# Fitting a nanobody to the loops of a Streptomyces DUF3291 protein

The surface this nanobody covers is mostly loop: a proline-rich stretch near the target's N-terminus and a second segment toward its C-terminus. Both offer backbone groups for hydrogen bonding and proline and tryptophan rings for packing. The target is a DUF3291 domain-containing protein from Streptomyces.

Target: MPTLGWITPNPAPPHQQVFVMASRFELKSLSDVPKFLIKSLSSWSQVKKARGAYGASLIAQPFKRVFYTLSAWEDRSTLYAYAKADPHGEAMRAMRPACRRSTFVYWEADSAQLPISWDEAKRRLDAKAREDAAPGDRAA

Starting nanobody: EVQLVESGGGLVQAGESLRLSCAASGSISSINQYGWYRQPPGKQREGVAAINDDDGTAYAESVKGRFAISKANAKNTVYLQMNSLRPEDTAVYYCKVLFGNTAYWGQGTQVTVSS

This is the structural model for those sequences.
Amino acid sequence: MPTLGWITPNPAPPHQQVFVMASRFELKSLSDVPKFLIKSLSSWSQVKKARGAYGASLIAQPFKRVFYTLSAWEDRSTLYAYAKADPHGEAMRAMRPACRRSTFVYWEADSAQLPISWDEAKRRLDAKAREDAAPGDRAA
Amino acid sequence: EVQLVESGGGLVQAGESLRLSCAASGSISSINQYGWYRQPPGKQREGVAAINDDDGTAYAESVKGRFAISKANAKNTVYLQMNSLRPEDTAVYYCKVLFGNTAYWGQGTQVTVSS
């Protein structure tokens, strides 16, 4: 069950490729959790109004210090405009030192596939995290 | 559990109108988005129209100006008014409802437009 269920800031046009992003943040300490939560709520308010945002959902696991985001966008440039703008941009800069690990994954989907399932998003995030952890020069 | 019931399909002549309805029932409190999709004979399912909870709408280019999506929140019902129908609009029409992180689909209603 997501902590914040799927929202649709703008209806996606039918038969449109949408740009999907999922992320997982693991914090260093439980003491970082309250600030991350507050910043997450600000970013959530921002996405509700974001141009080109076709959907978003969030999972917060505060006692595990893990946070997941999932969002769908018109294209890469609309996602990057959202991500760069404050409060999200400030939130990322402020919370970067508190993150032990962060994983980002991106893909395209047809608008008919919205909402993106959390099972799919987590599978992609797990695969990316495993890839990032594997040393490229290590003998099998 | 959520159930969707479509109605309003049928056989009509080109140039005529039809109105489709889709009522959602069950354990449902508020709906993020309604949508209409169609599957023409021998083709893949394609999107037709969508409406979100703020009444924002989107349409496929082929139906703009002819089709109108609307909703009645009190009834958890979405409508598709289809005007100036063409033989190319012949398809099984499906409603889609987004609730929580799940999409729910109706079983479909046939619309046939003869020339």

Nothing here is measured in a lab: every structure and every effect is a computer prediction. Residues are numbered sequentially along each chain, not by an antibody scheme. Each variant makes one substitution in the reference, the best nanobody so far.

## The three CDR loops

What does N32A do in CDR1?

Prediction: It is strongly advantageous and becomes the reference. Asn32 hydrogen-bonds to the backbone of target Trp6, whereas Ala32 packs against Trp6 and Ile7. A small nonpolar group probably suits these hydrophobic neighbors better than an amide does.

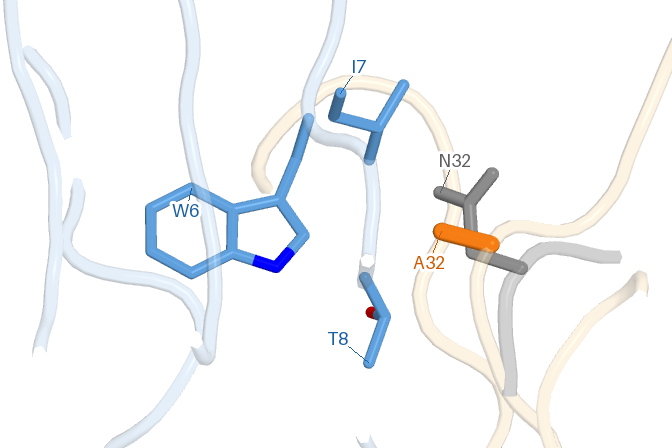
N32A beside target Trp6, Ile7 and Thr8, with the old side chain gray, the new one orange and the target's residues blue. Throughout, dashed lines are the polar contacts of just the one model drawn; the description keeps to bonds found in a majority of the models.

How does T102I fare in CDR3?

Prediction: It is severely damaging. Thr102 only grazes target Pro115, yet with isoleucine the nanobody has no reliable placement. So marginal a contact does not explain the loss.

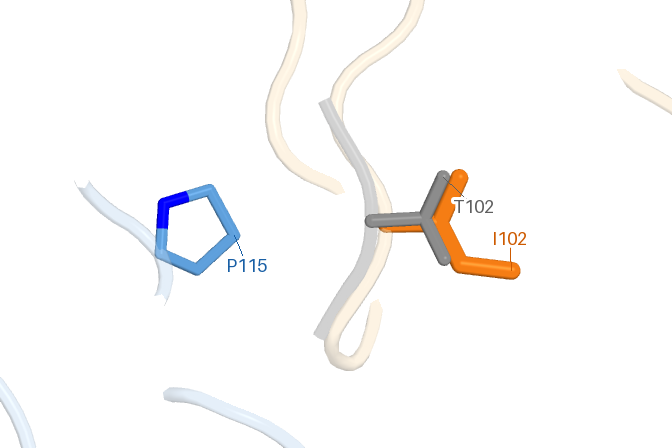
T102I near target Pro115, with the variant laid onto the reference's pose.

What about G56K in CDR2?

Prediction: The substitution is advantageous and joins N32A in the reference. Gly56 scarcely reaches target Pro11. Lysine packs on that ring and hydrogen-bonds to target Asn10 and the Pro9 backbone, suggesting that a long chain with a polar tip suits this loop.

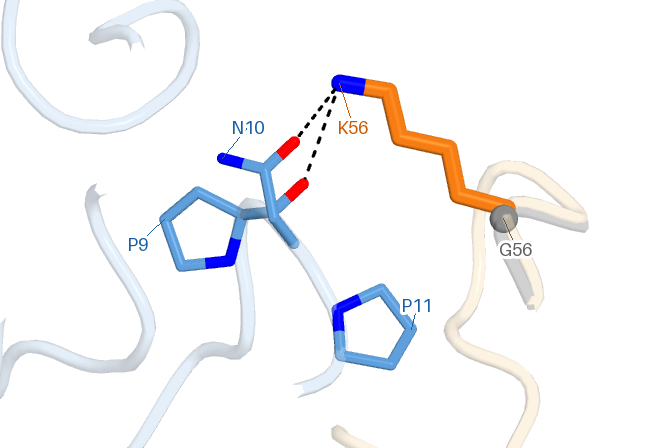
G56K with target Pro9, Asn10 and Pro11.

What happens with T102R in CDR3?

Prediction: Arginine is tolerated, with no clear gain, so the reference stands. Like threonine, it just brushes target Pro115. Bulk alone therefore seems unable to explain the isoleucine result.

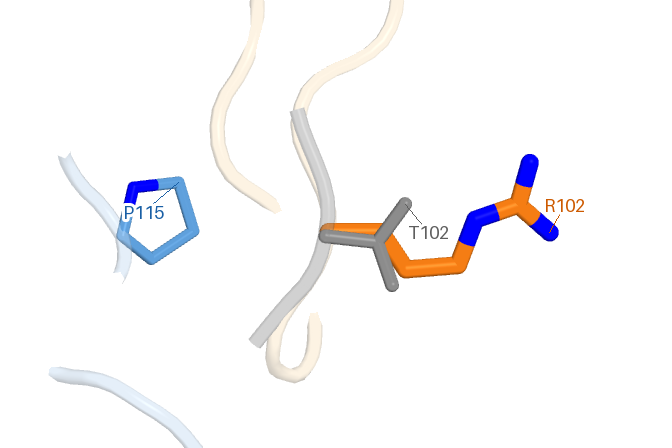
T102R near target Pro115.

## Around target Trp6, Thr8 and Pro115

What is the effect of N101M in CDR3?

Prediction: It is damaging. Asn101 hydrogen-bonds to target Ser57 and the Trp6 backbone while packing on Trp6 and Trp118. Methionine touches all three, plus target Pro2 and Gly5, but forms neither bond. Broader packing apparently cannot replace the amide's polar contacts.

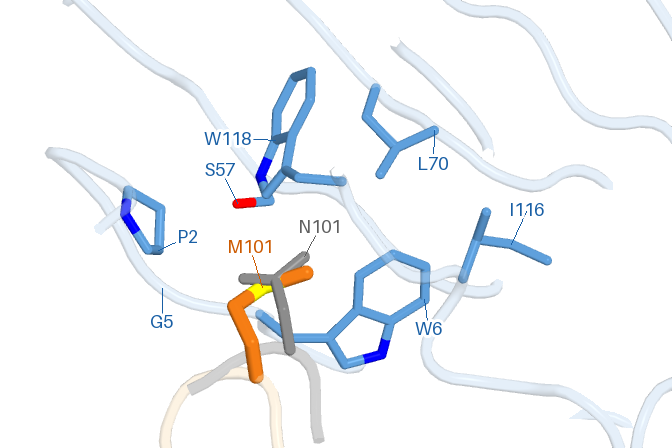
N101M among target Pro2, Gly5, Trp6, Ser57 and Trp118.

How does L98Q play out in the same loop?

Prediction: The change is heavily damaging. Glutamine still packs on target Pro115, but is probably a poorer partner than leucine for a nonpolar ring. Elsewhere, binder Ala32 loses target Trp6 and Ile7, while binder Gln33 gains packing on target Pro11 and binder Gly47 a backbone hydrogen bond to target His15. This hints at a shifted fit.

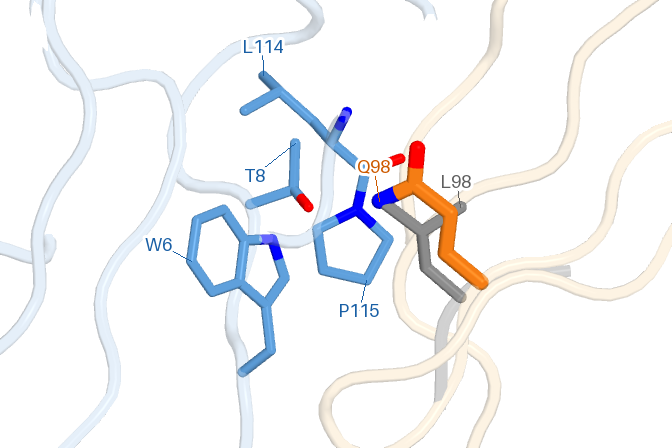
L98Q with target Trp6, Thr8, Leu114 and Pro115.

And Q33H in CDR1?

Prediction: Histidine is very damaging. It keeps glutamine's packing on target Thr8 and adds a hydrogen bond to it, while binder Asn101 picks up target Pro2. These gains leave the result unexplained, though a rigid ring may fit less easily than a flexible amide.

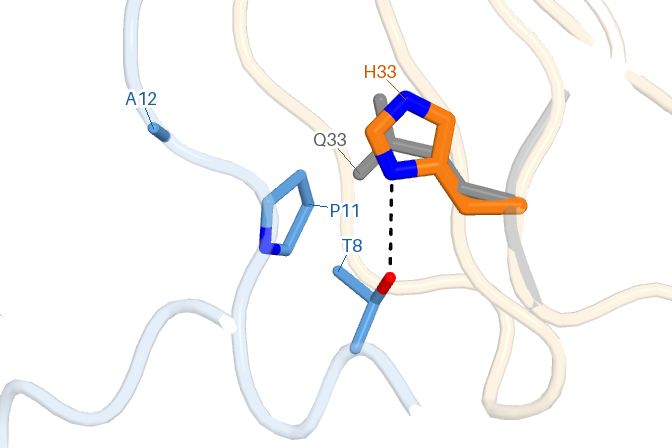
Q33H beside target Thr8, Pro11 and Ala12.

## CDR2 and CDR3 along the two target segments

What does Y59F do in CDR2?

Prediction: It is tolerated, leaving the reference unchanged. Either ring makes only glancing contact with target Pro14, so the hydroxyl seems to contribute little.

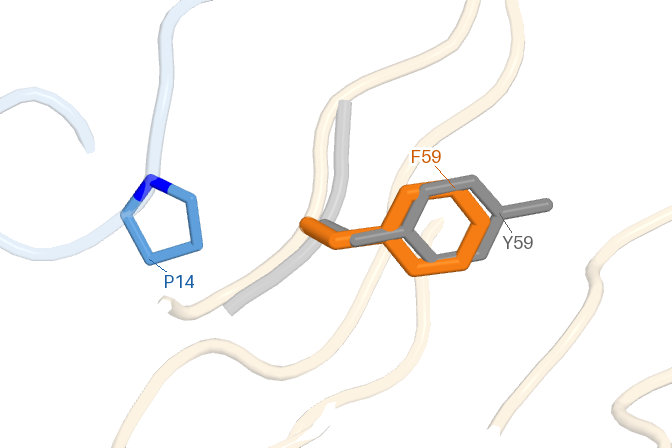
Y59F near target Pro14.

How does A103T fare in CDR3?

Prediction: Threonine is severely damaging. Both residues sit at the fringe of target Pro115, so the contacts offer no explanation. A larger side chain might disturb the shape of CDR3.

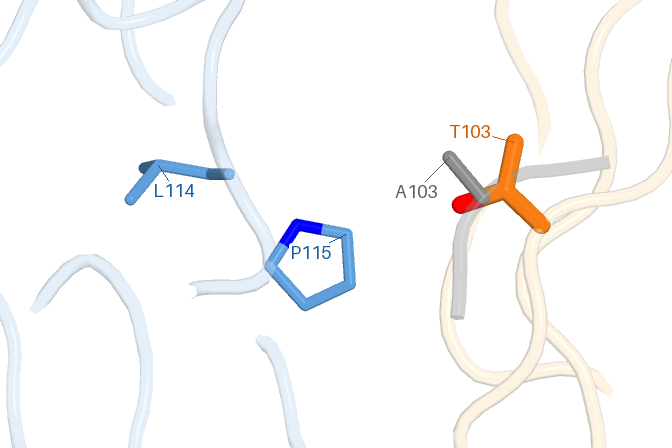
A103T near target Leu114 and Pro115.

What follows from N101W in CDR3?

Prediction: The effect is damaging. Tryptophan packs on target Pro2 but gives up asparagine's contacts with Trp6, Ser57 and Trp118. A new backbone-to-backbone hydrogen bond between binder Gly100 and target Trp6 does not compensate. As with methionine, losing the amide's bonds is the likely cost.

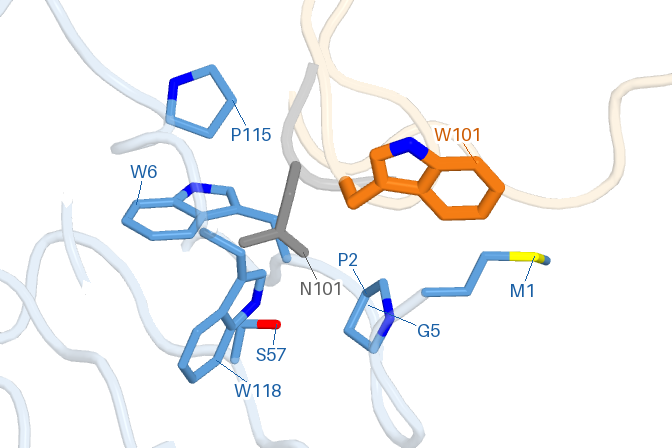
N101W among target Pro2, Trp6, Ser57 and Trp118.

What about N52T in CDR2?

Prediction: This variant is strongly damaging. Asn52 hydrogen-bonds to the backbone of target Thr8 and Pro9 and packs on Thr8 and Pro11. Threonine keeps the packing and adds target Asn10, and binder Gly47 gains a backbone bond to target His15. However, both of asparagine's bonds vanish, perhaps because the shorter side chain cannot reach.

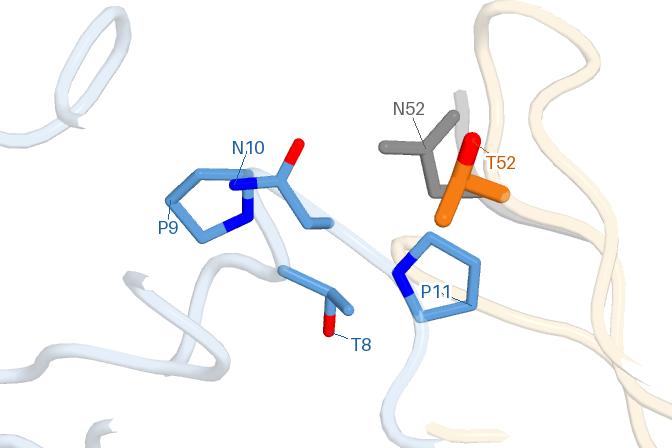
N52T along target Thr8, Pro9, Asn10 and Pro11.

What happens with A103Y in CDR3?

Prediction: It is heavily damaging. Alanine hardly meets target Pro115, yet tyrosine leaves no dependable binding pose. Taken with threonine, this suggests that the position needs to stay small.

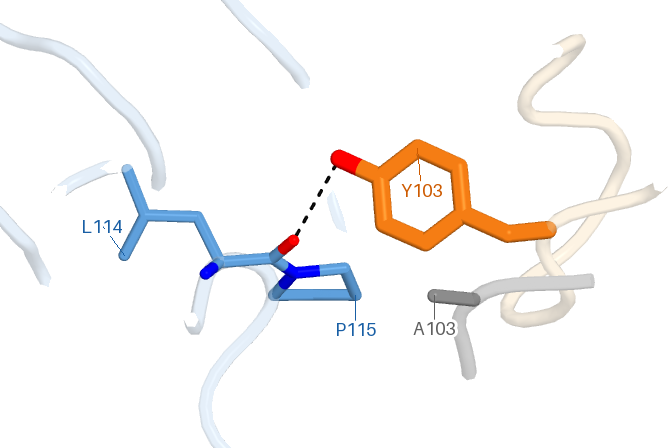
A103Y near target Leu114 and Pro115, with the variant's side chain shown.

How does I51H play out in CDR2?

Prediction: The substitution is severely damaging. Ile51 has minimal contact with target Pro11, and the histidine variant has no convincing pose. This position usually faces a nanobody's core, so a polar ring may unsettle CDR2 from within.

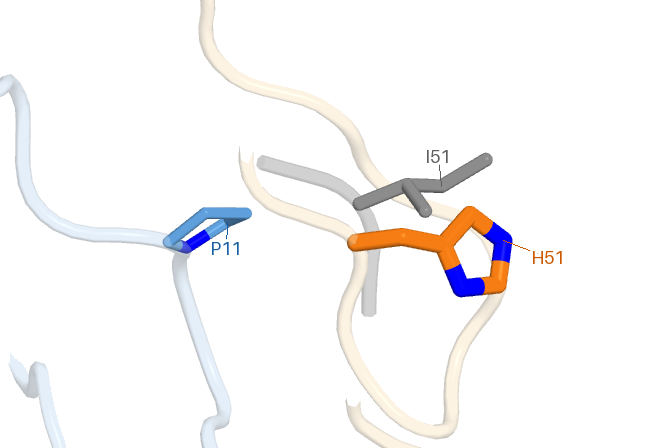
I51H near target Pro11.

## From target Ile7 to the Ala112–Pro115 segment

What does A32V do in CDR1?

Prediction: Valine is damaging. Its packing moves from target Trp6 and Ile7 to Ile7 and Thr8, and binder Asn101 exchanges target Trp118 for Pro2. Binder Gln33 gains target Pro11, and binder Gly47 a backbone bond to target His15. With alanine ahead of both valine and asparagine, space here looks tight.

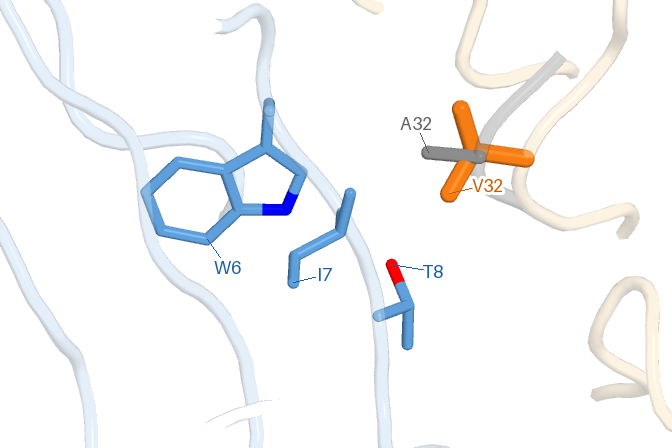
A32V beside target Trp6, Ile7 and Thr8.

What is the effect of K96Q in CDR3?

Prediction: It is advantageous, so the reference now carries N32A, G56K and K96Q. Lysine hydrogen-bonds to the backbone of target Ala112 and Leu114, while glutamine has no lasting target contact. The contacts do not explain the gain, but partly burying a charge may cost more than those bonds return.

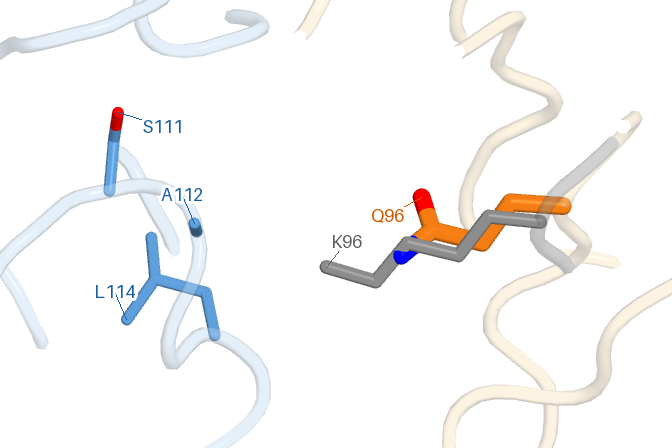
K96Q near target Ser111, Ala112 and Leu114.

How does T102Y fare in CDR3?

Prediction: Tyrosine is tolerated but not kept. It skims target Pro115 much as threonine does, and its ring finds no further partner.

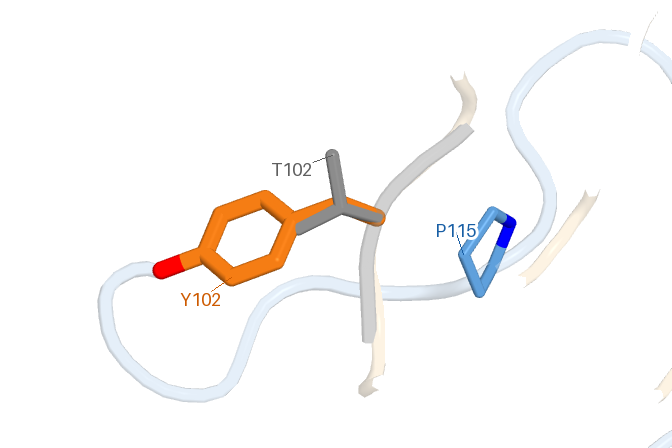
T102Y near target Pro115.

What does Y59F do in CDR2 now that the binder has Gln96?

Prediction: Again it is tolerated, and the reference keeps tyrosine. Contact with target Pro14 stays faint with or without the hydroxyl.

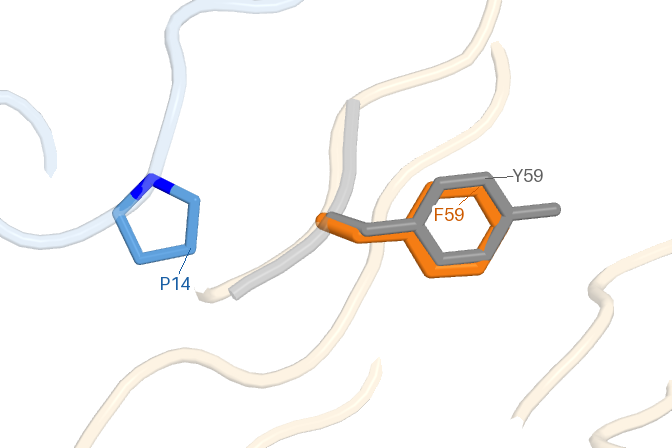
Y59F on the Gln96 reference, near target Pro14.

And T102V in CDR3?

Prediction: Valine is tolerated, with no real change, and is not carried forward. It resembles threonine in shape and likewise only grazes target Pro115. Since it is also branched and nonpolar, neither property alone accounts for isoleucine's effect, although that variant has Lys96.

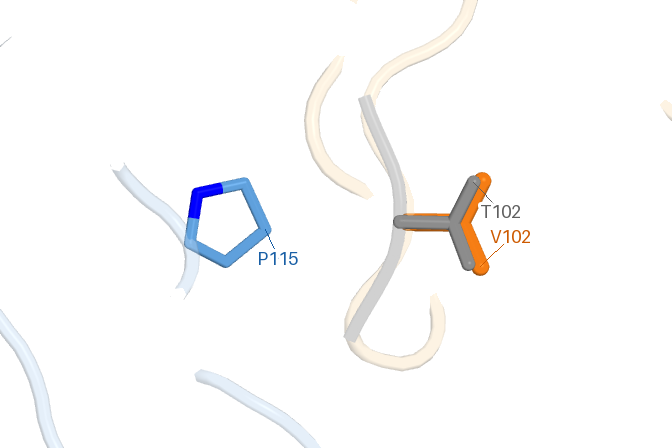
T102V near target Pro115.

## The whole interface

The best design combines N32A, G56K and K96Q. It is predicted to be far better than the starting nanobody, with a confidently modelled interface.

Final nanobody: EVQLVESGGGLVQAGESLRLSCAASGSISSIAQYGWYRQPPGKQREGVAAINDDDKTAYAESVKGRFAISKANAKNTVYLQMNSLRPEDTAVYYCQVLFGNTAYWGQGTQVTVSS

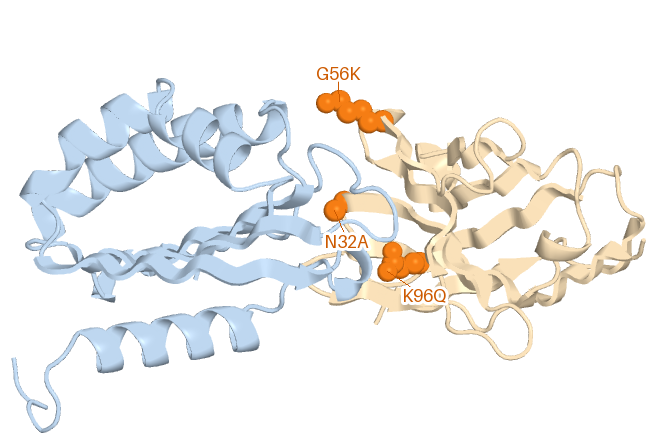
The final complex, with the target pale blue, the binder pale orange and the side chains that differ from the start as orange spheres.

Along the target's N-terminal loop, the predictions favor a small nonpolar residue at binder position 32, where alanine packs on target Trp6 and Ile7, followed by Gln33 against target Thr8. Binder Asn52 bonds to the target backbone at Thr8 and Pro9, and binder Lys56 reaches over target Pro11 to bond with Asn10. Binder Ala58 and Ala60, neither varied here, rest on target Pro11 and Pro14.

In CDR3, they favor hydrophobic Leu98 against target Pro115 and neutral glutamine over lysine at 96. Binder Gly100 pairs backbone to backbone with target Trp6. Position 101 appears to need a compact hydrogen-bonding side chain: asparagine bonds to target Ser57 and the backbone of Trp6 and Ile116, and packs on Trp118.

The predictions argue against enlarging binder Ala32 or Ala103, trading the amides at 52 and 101 for more packing, making 98 polar, or placing histidine at 33 or 51. Position 59 accepts phenylalanine, and 102 accepts several side chains, though isoleucine is best avoided. Above all, they favor small amides that meet the target's exposed backbone and closely fitted nonpolar groups against its rings.